# A nanobody against a putative pterin-4-alpha-carbinolamine dehydratase

The target, a Microbacteriaceae protein or one domain of it: MTSTLDSGATSDALEGTAFTHEGDALVAHFDTKDFAGAMRLLNAVADSAESLNHHPDVELGYGRLDLRLTSHEAGGVTDLDLELARHVQAAARELGYA

The starting nanobody: QVQLQESGGGLVQPGGSLRLSCAASGSIEDIDFVGWYRQVPGKERELVATIVRGGFKVFADSARGRFTISRGNAKNTVYLQMNNLKPEDTAVYYCWSFTLGESDTFTWGQGTQVTVSS

Here is the predicted structure of the unmutated complex.
């Protein structure tokens, strides 16, 4: 059974990333310059979500991607959300958006 | 080359439902994303919903909880189910597809009018 993590428990893991712990979720905003960049990042996020069988809420814009990661079964942030955040951050860095 | 054809628009009363269809033909195996955007004349285009090749779905906040996006059994058709429609949903709805590659390819259809009015 996975326990939820409060913002104090996640702050070190999130340092240097685009993610912040807001309430029951990890949230991030990525500027991608254009739509093609947003789609490339979205594709990488989708690959990570499928690999982990853990899916974020996503808002797609014409040069941005916004993410909200939470474990609805647990009612908050878990280690799985942190793992997804790490994958997304790495992909964003690889694409030049972080 | 991909061609897209929308259908299913029309006039509906507030609170009603409408299902839009987007039929794709041509080089559909190359498509990475299919989605919908809408536009009211004089306003910015709004991305409404997107479905990625693997089935992952993305929604605008204005659509979340009221709209669903799905792929047909043959994978050449994408549907936008719109429920609890409101006057502010009145717009021309465009299907679009996007293929990532050396040269990104964006294709859109002709649009279908949705009007929500009593």
């Amino acid at each position: 059974m996975t326990s939820t993590l409060d913002s104090g428990a996640t702050s070190d893991a999130l340092e240097g990333t685009a993610f912040t712990h807001e309430g029951d979720a990890l949230v991030a905003h990525f500027d991608t310059k254009d739509f093609a960049g947003a789609m490339r990042l979205l594709n990488a996020v989708a690959d990570s979500a499928e690999s982990l069988n853990h899916h974020p809420d996503v808002e797609l814009g014409y040069g941005r991607l916004d993410l909200r990661l939470t474990s609805h079964e647990a009612g908050g942030v878990t280690d799985l959300d942190l793992e997804l955040a790490r994958h997304v951050q790495a992909a964003a860095r690889e694409l030049g958006y972080a | 080359q991909v061609q897209l054809q929308e259908s299913g628009g029309g006039l509906v009363q507030p609170g009603g439902s409408l299902r839009l269809s987007c039929a794709a033909s041509g080089s559909i195996e190359d498509i990475d994303f299919v989605g919908w955007y809408r536009q009211v004349p004089g306003k910015e285009r709004e991305l409404v919903a997107t479905i990625v090749r693997g089935g992952f779905k993305v929604f605008a906040d204005s659509a979340r909880g009221r709209f669903t996006i799905s792929r047909g059994n043959a994978k050449n058709t994408v549907y936008l189910q719109m429920n609890n429609l409101k006057p502010e949903d009145t717009a021309v709805y465009y299907c679009w597809s996007f293929t990532l590659g050396e040269s990104d390819t964006f294709t859109w259809g002709q649009g279908t009018q949705v009007t929500v009015s009593s």

The site combined a helical stretch of the target (F35 to E50), a strand (V58 to G61) and flanking loop residues. The nanobody met the helix with F33 in CDR1 and with much of CDR3, where D104 formed a salt bridge to target R40. Its CDR2 residues F56 and V58 and framework residue L47 extended the contact onto the strand.

All structures and binding outcomes here were computed, not measured in an assay. Numbering is sequential along each chain. Edits refer to the nanobody, and each mutant was compared with the parent sequence, the best design up to that point.

## F33→Y

F33→Y was predicted to be harmful. Phenylalanine had packed against target M39, L42 and N43; tyrosine lost L42, and binder G101 lost its backbone hydrogen bond to target R40. The added hydroxyl may have fitted poorly on this largely nonpolar patch.

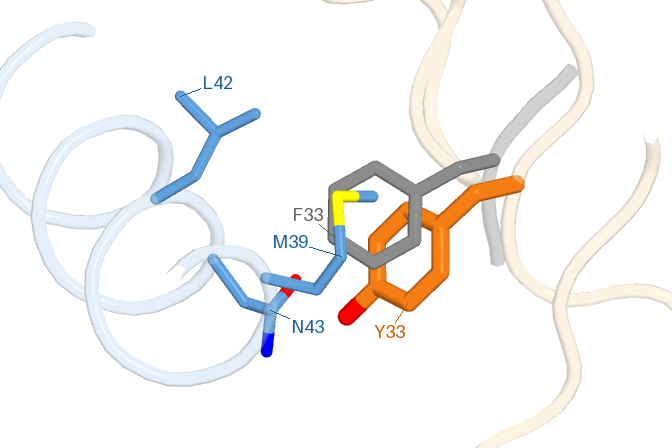
F33→Y beside target M39, L42 and N43, with the old side chain gray, the new one orange and target residues blue. These views use one predicted model apiece and draw its polar contacts as dashes; the text counts only contacts that most of the models share.

## F56→L/L100→D/D104→M

With F56→L/L100→D/D104→M, predicted affinity decreased sharply, and no reliable binding geometry emerged. The edits removed a CDR2 ring spanning target L42, A46, H55, P56 and V58, along with CDR3 packing and a salt bridge at target R40. Their individual costs could not be separated.

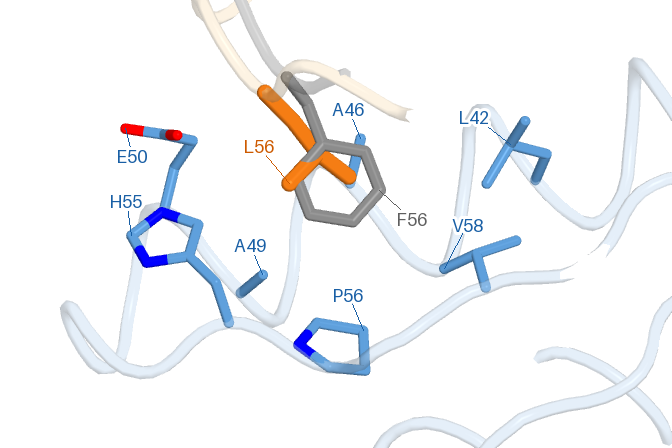
F56→L near target L42, A46, H55, P56 and V58.

## K57→E

The calculation disfavored K57→E. Neither side chain at this CDR2 position touched the target consistently, although binder L47 lost contact with target G61. The contacts did not explain the penalty of this charge reversal.

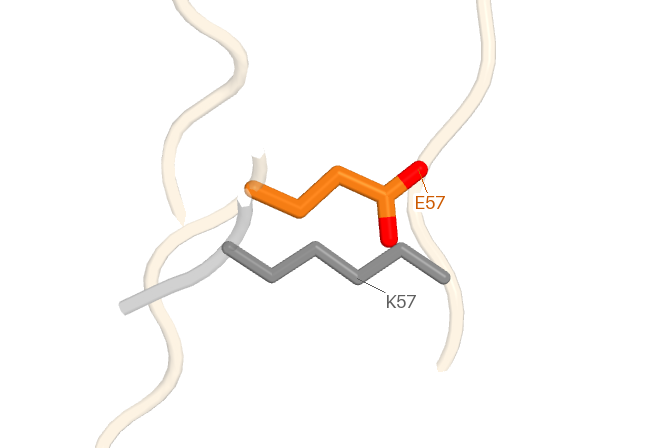
K57→E, with no target residue close enough to draw.

## F33→Y/V58→Y/F98→Y

F33→Y/V58→Y/F98→Y was strongly disfavored by the calculation, which could not place the nanobody with confidence. The original residues, one in each CDR, had covered target A36, M39, L42, N43 and V58. Extra bulk and hydroxyl groups plausibly disturbed this packing, though only F33→Y had been examined alone.

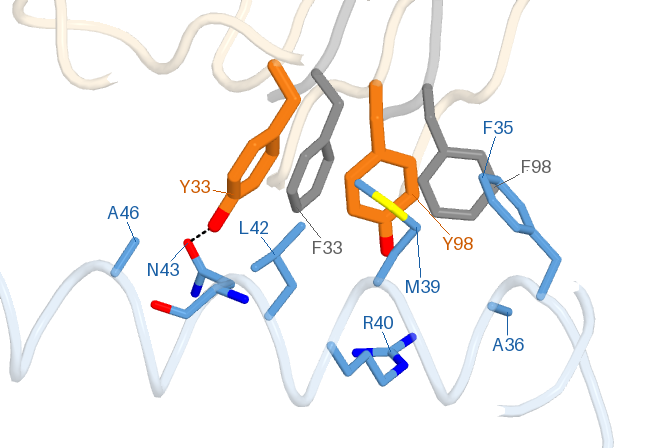
F33→Y and F98→Y near target A36, M39, L42 and N43.

## V58→L

Predicted affinity decreased with V58→L. The binder's valine had rested on target L42 and V58, whereas the mutant's placement was uncertain. Leucine is also hydrophobic, so its greater length or different branching was a likelier problem than its chemistry.

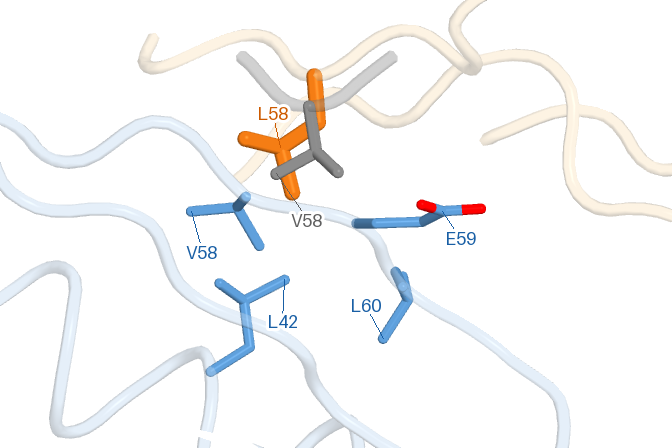
V58→L beside target L42, V58, E59 and L60.

## G54→T

G54→T was predicted to be helpful and entered the parent sequence. Glycine had made no lasting contact, while threonine grazed target A46, D47 and E50. Binder R64 also gained a hydrogen bond to the backbone of target V58. A small polar side chain may have suited this acidic edge, or steadied CDR2.

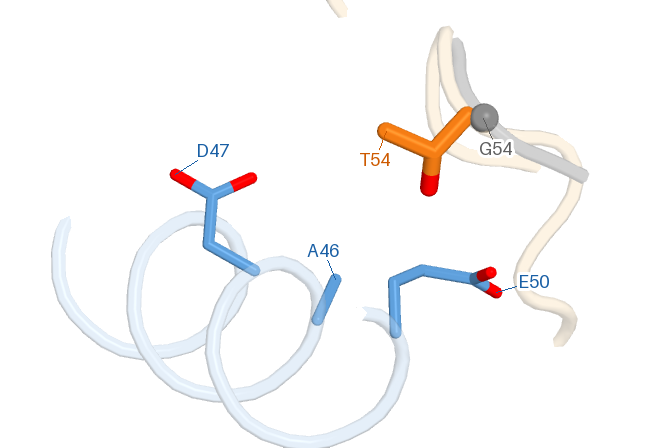
G54→T near target A46, D47 and E50.

## F56→M

For F56→M, predicted affinity decreased. Methionine kept target A46 and H55 but gave up L42, P56 and V58. Binder T50 also left target L60, although binder T54 gained packing on target E50. A flexible chain apparently could not bridge helix, loop and strand as the broad ring had.

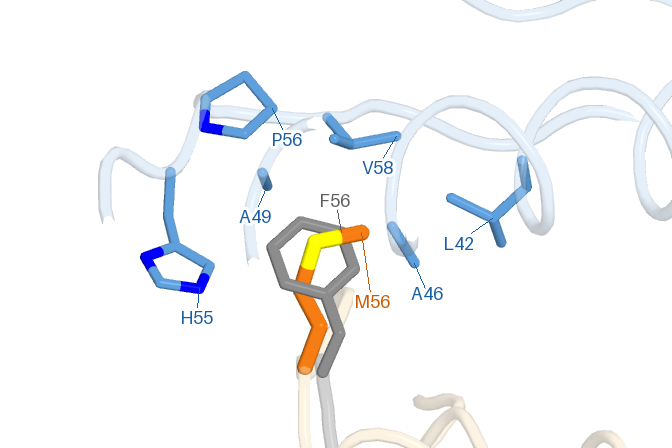
F56→M among target L42, A46, H55, P56 and V58.

## L100→I

The CDR3 edit L100→I was predicted to be harmful. Both isomers lay against target R40 and N43, but the hydrogen bond from binder R64 to target V58 disappeared. Branching nearer the backbone may have shifted the fit; the local contacts offered no explanation.

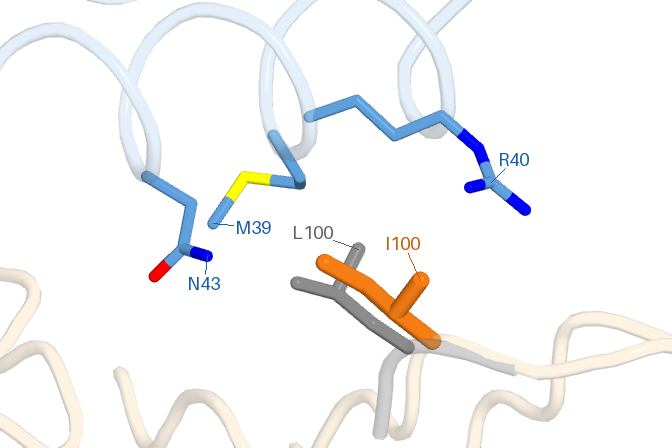
L100→I beside target M39, R40 and N43.

## T54→F

T54→F was disfavored by the calculation. The ring only brushed target D47 and E50 and lost threonine's light contact with A46, while binder R53 gained a hydrogen bond to target N43. The two carboxylates probably offered a large hydrophobic group little to pack against.

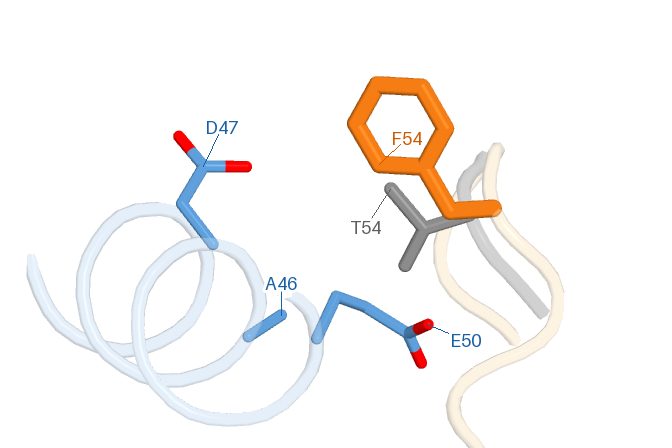
T54→F near target A46, D47 and E50.

## F33→P/F56→H/F98→D

F33→P/F56→H/F98→D was predicted to be very harmful and yielded no dependable model of the complex. Phenylalanines that had covered much of the target helix, including M39 and L42, gave way to proline, a polar ring and a charge. Lost hydrophobic packing was a plausible cause, but no single edit could be blamed.

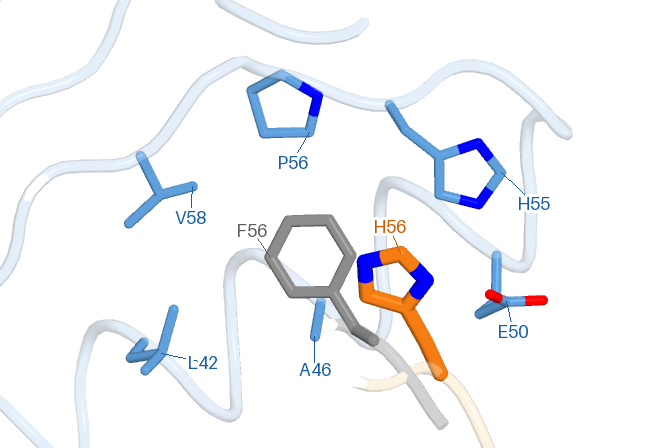
F56→H among target L42, A46, H55, P56 and V58.

## F98→M

The calculation disfavored F98→M. Methionine retained target A36 and M39 and added F35, yet binder F33, V52 and R64 lost their respective contacts with target L42, A46 and V58. The rigid CDR3 ring may have helped seat the rest of the interface.

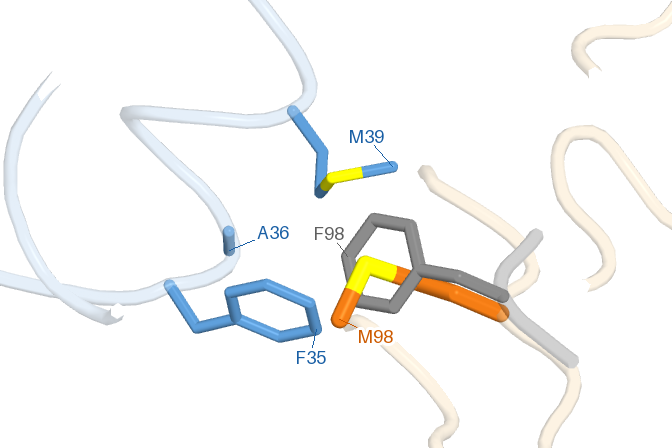
F98→M beside target F35, A36 and M39.

## F98→V

Predicted affinity decreased steeply with F98→V. Valine no longer held target A36 or M39. In the framework, binder Y37 gained target F35, but binder L47 lost target F35 and G61, and binder R45 lost target Y62. Together with the methionine mutant, this suggested that position 98 needed both reach and a ring's shape.

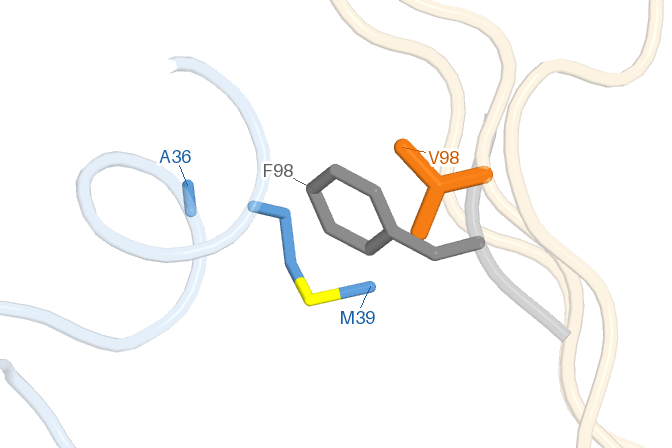
F98→V opposite target A36 and M39.

## V52→Y

With V52→Y, predicted affinity increased, and the mutant became the parent sequence. This CDR2 position kept target A46 and exchanged L42 for E50. Binder T54 now packed against and hydrogen-bonded to target E50, and binder F98 reached target R40. These gains apparently outweighed the losses between binder T50, F56 and R64 and target L60, L42 and V58, respectively.

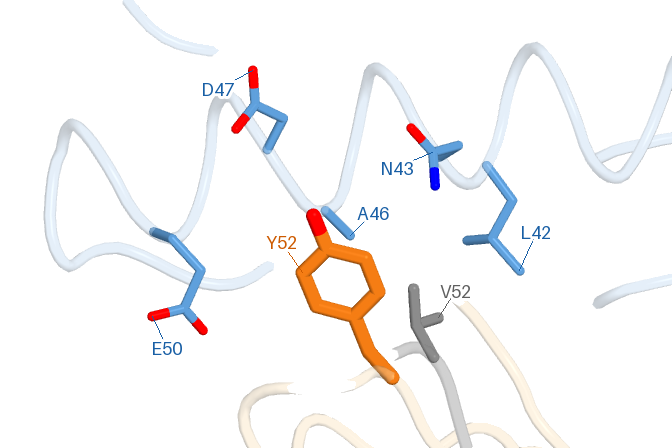
V52→Y near target L42, A46 and E50.

## D32→N/F33→I/Y52→V

D32→N/F33→I/Y52→V was favored by the calculation, and all three edits were carried forward. Binder N32 touched target N43 more lightly than aspartate had, I33 kept target M39, L42 and N43, and the restored V52 regained target L42. Binder T50 and F56 recovered target L60 and L42, while binder T54 lost its hydrogen bond to target E50 and binder V58 lost target L42.

Since V52 was a reversion, the CDR1 pair accounted for the advance over the earlier G54→T design. Removing a charge or fitting a smaller hydrophobe could have helped, but neither edit was isolated.

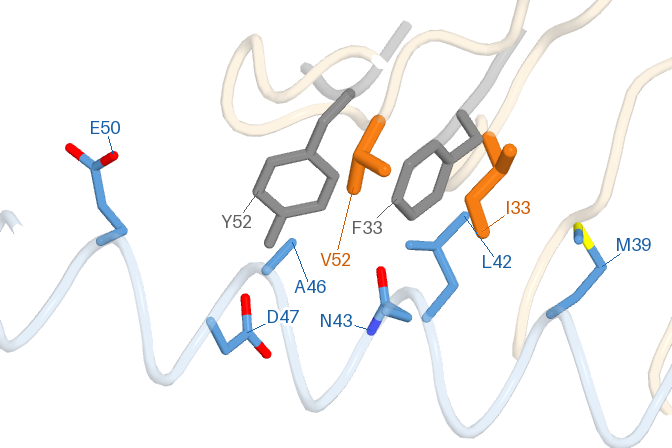
F33→I and Y52→V along target M39, L42, N43, A46 and E50.

## T50→W

T50→W caused a large decrease in predicted affinity. Like threonine, tryptophan touched target L60. However, binder L47 lost target F35 and G61 and binder R45 lost target Y62, while binder Y37 gained target F35. The bulky indole at the start of CDR2 probably displaced the neighboring framework.

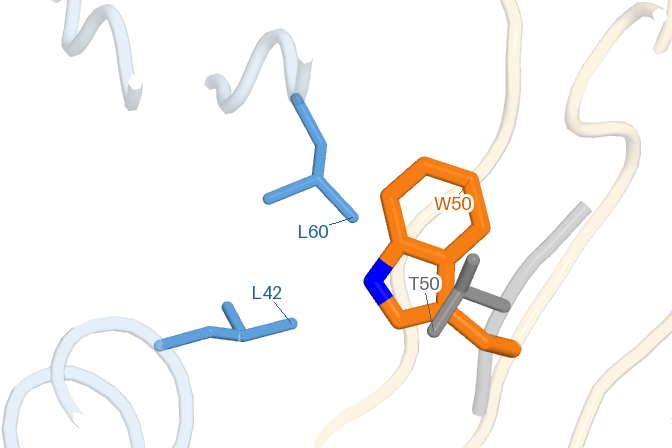
T50→W beside target L42 and L60.

## N32→L

N32→L was predicted to be harmless, with no clear gain, so the parent sequence kept asparagine. Both side chains only skimmed target N43, which may explain why polarity mattered little here.

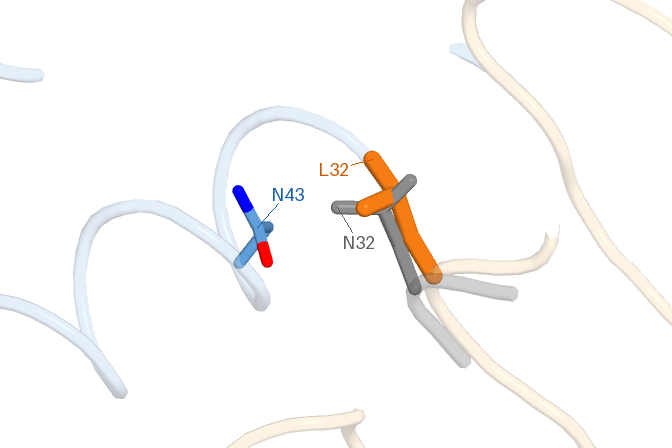
N32→L near target N43.

## The resulting design and the target's preferences

The best design overall carried D32→N/F33→I/G54→T: QVQLQESGGGLVQPGGSLRLSCAASGSIEDINIVGWYRQVPGKERELVATIVRTGFKVFADSARGRFTISRGNAKNTVYLQMNNLKPEDTAVYYCWSFTLGESDTFTWGQGTQVTVSS

Its predicted binding was far better than that of the starting nanobody, and its interface was modelled with confidence.

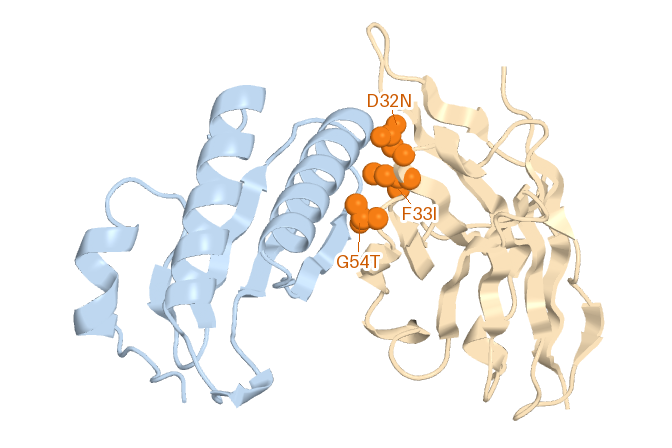
The final complex, with the target pale blue, the nanobody pale orange and side chains that differ from the start as orange spheres.

The predictions favored a closely fitted hydrophobic surface. On the binder, phenylalanine was preferred at 56, bridging the target's helix, loop and strand, and at 98, over target A36 and M39. Position 33 suited a nonpolar side chain, isoleucine in the best design, against target M39 and L42. Binder L47, W96, F106 and W108 surrounded target F35, and binder D104 paired with target R40, although none was varied alone.

Around this core, the calculation favored compact binder residues at 50 (threonine) and 58 (valine), leucine at 100, lysine at 57 and a small polar residue at 54. Position 52 accommodated valine or tyrosine, and position 32 asparagine or leucine. The predictions argued against tyrosine at 33, large rings at 50 or 54, glutamate at 57 and loss of the ring at 56 or 98. Even conservative exchanges at 58 and 100 lowered predicted affinity, suggesting that shape mattered as much as hydrophobicity.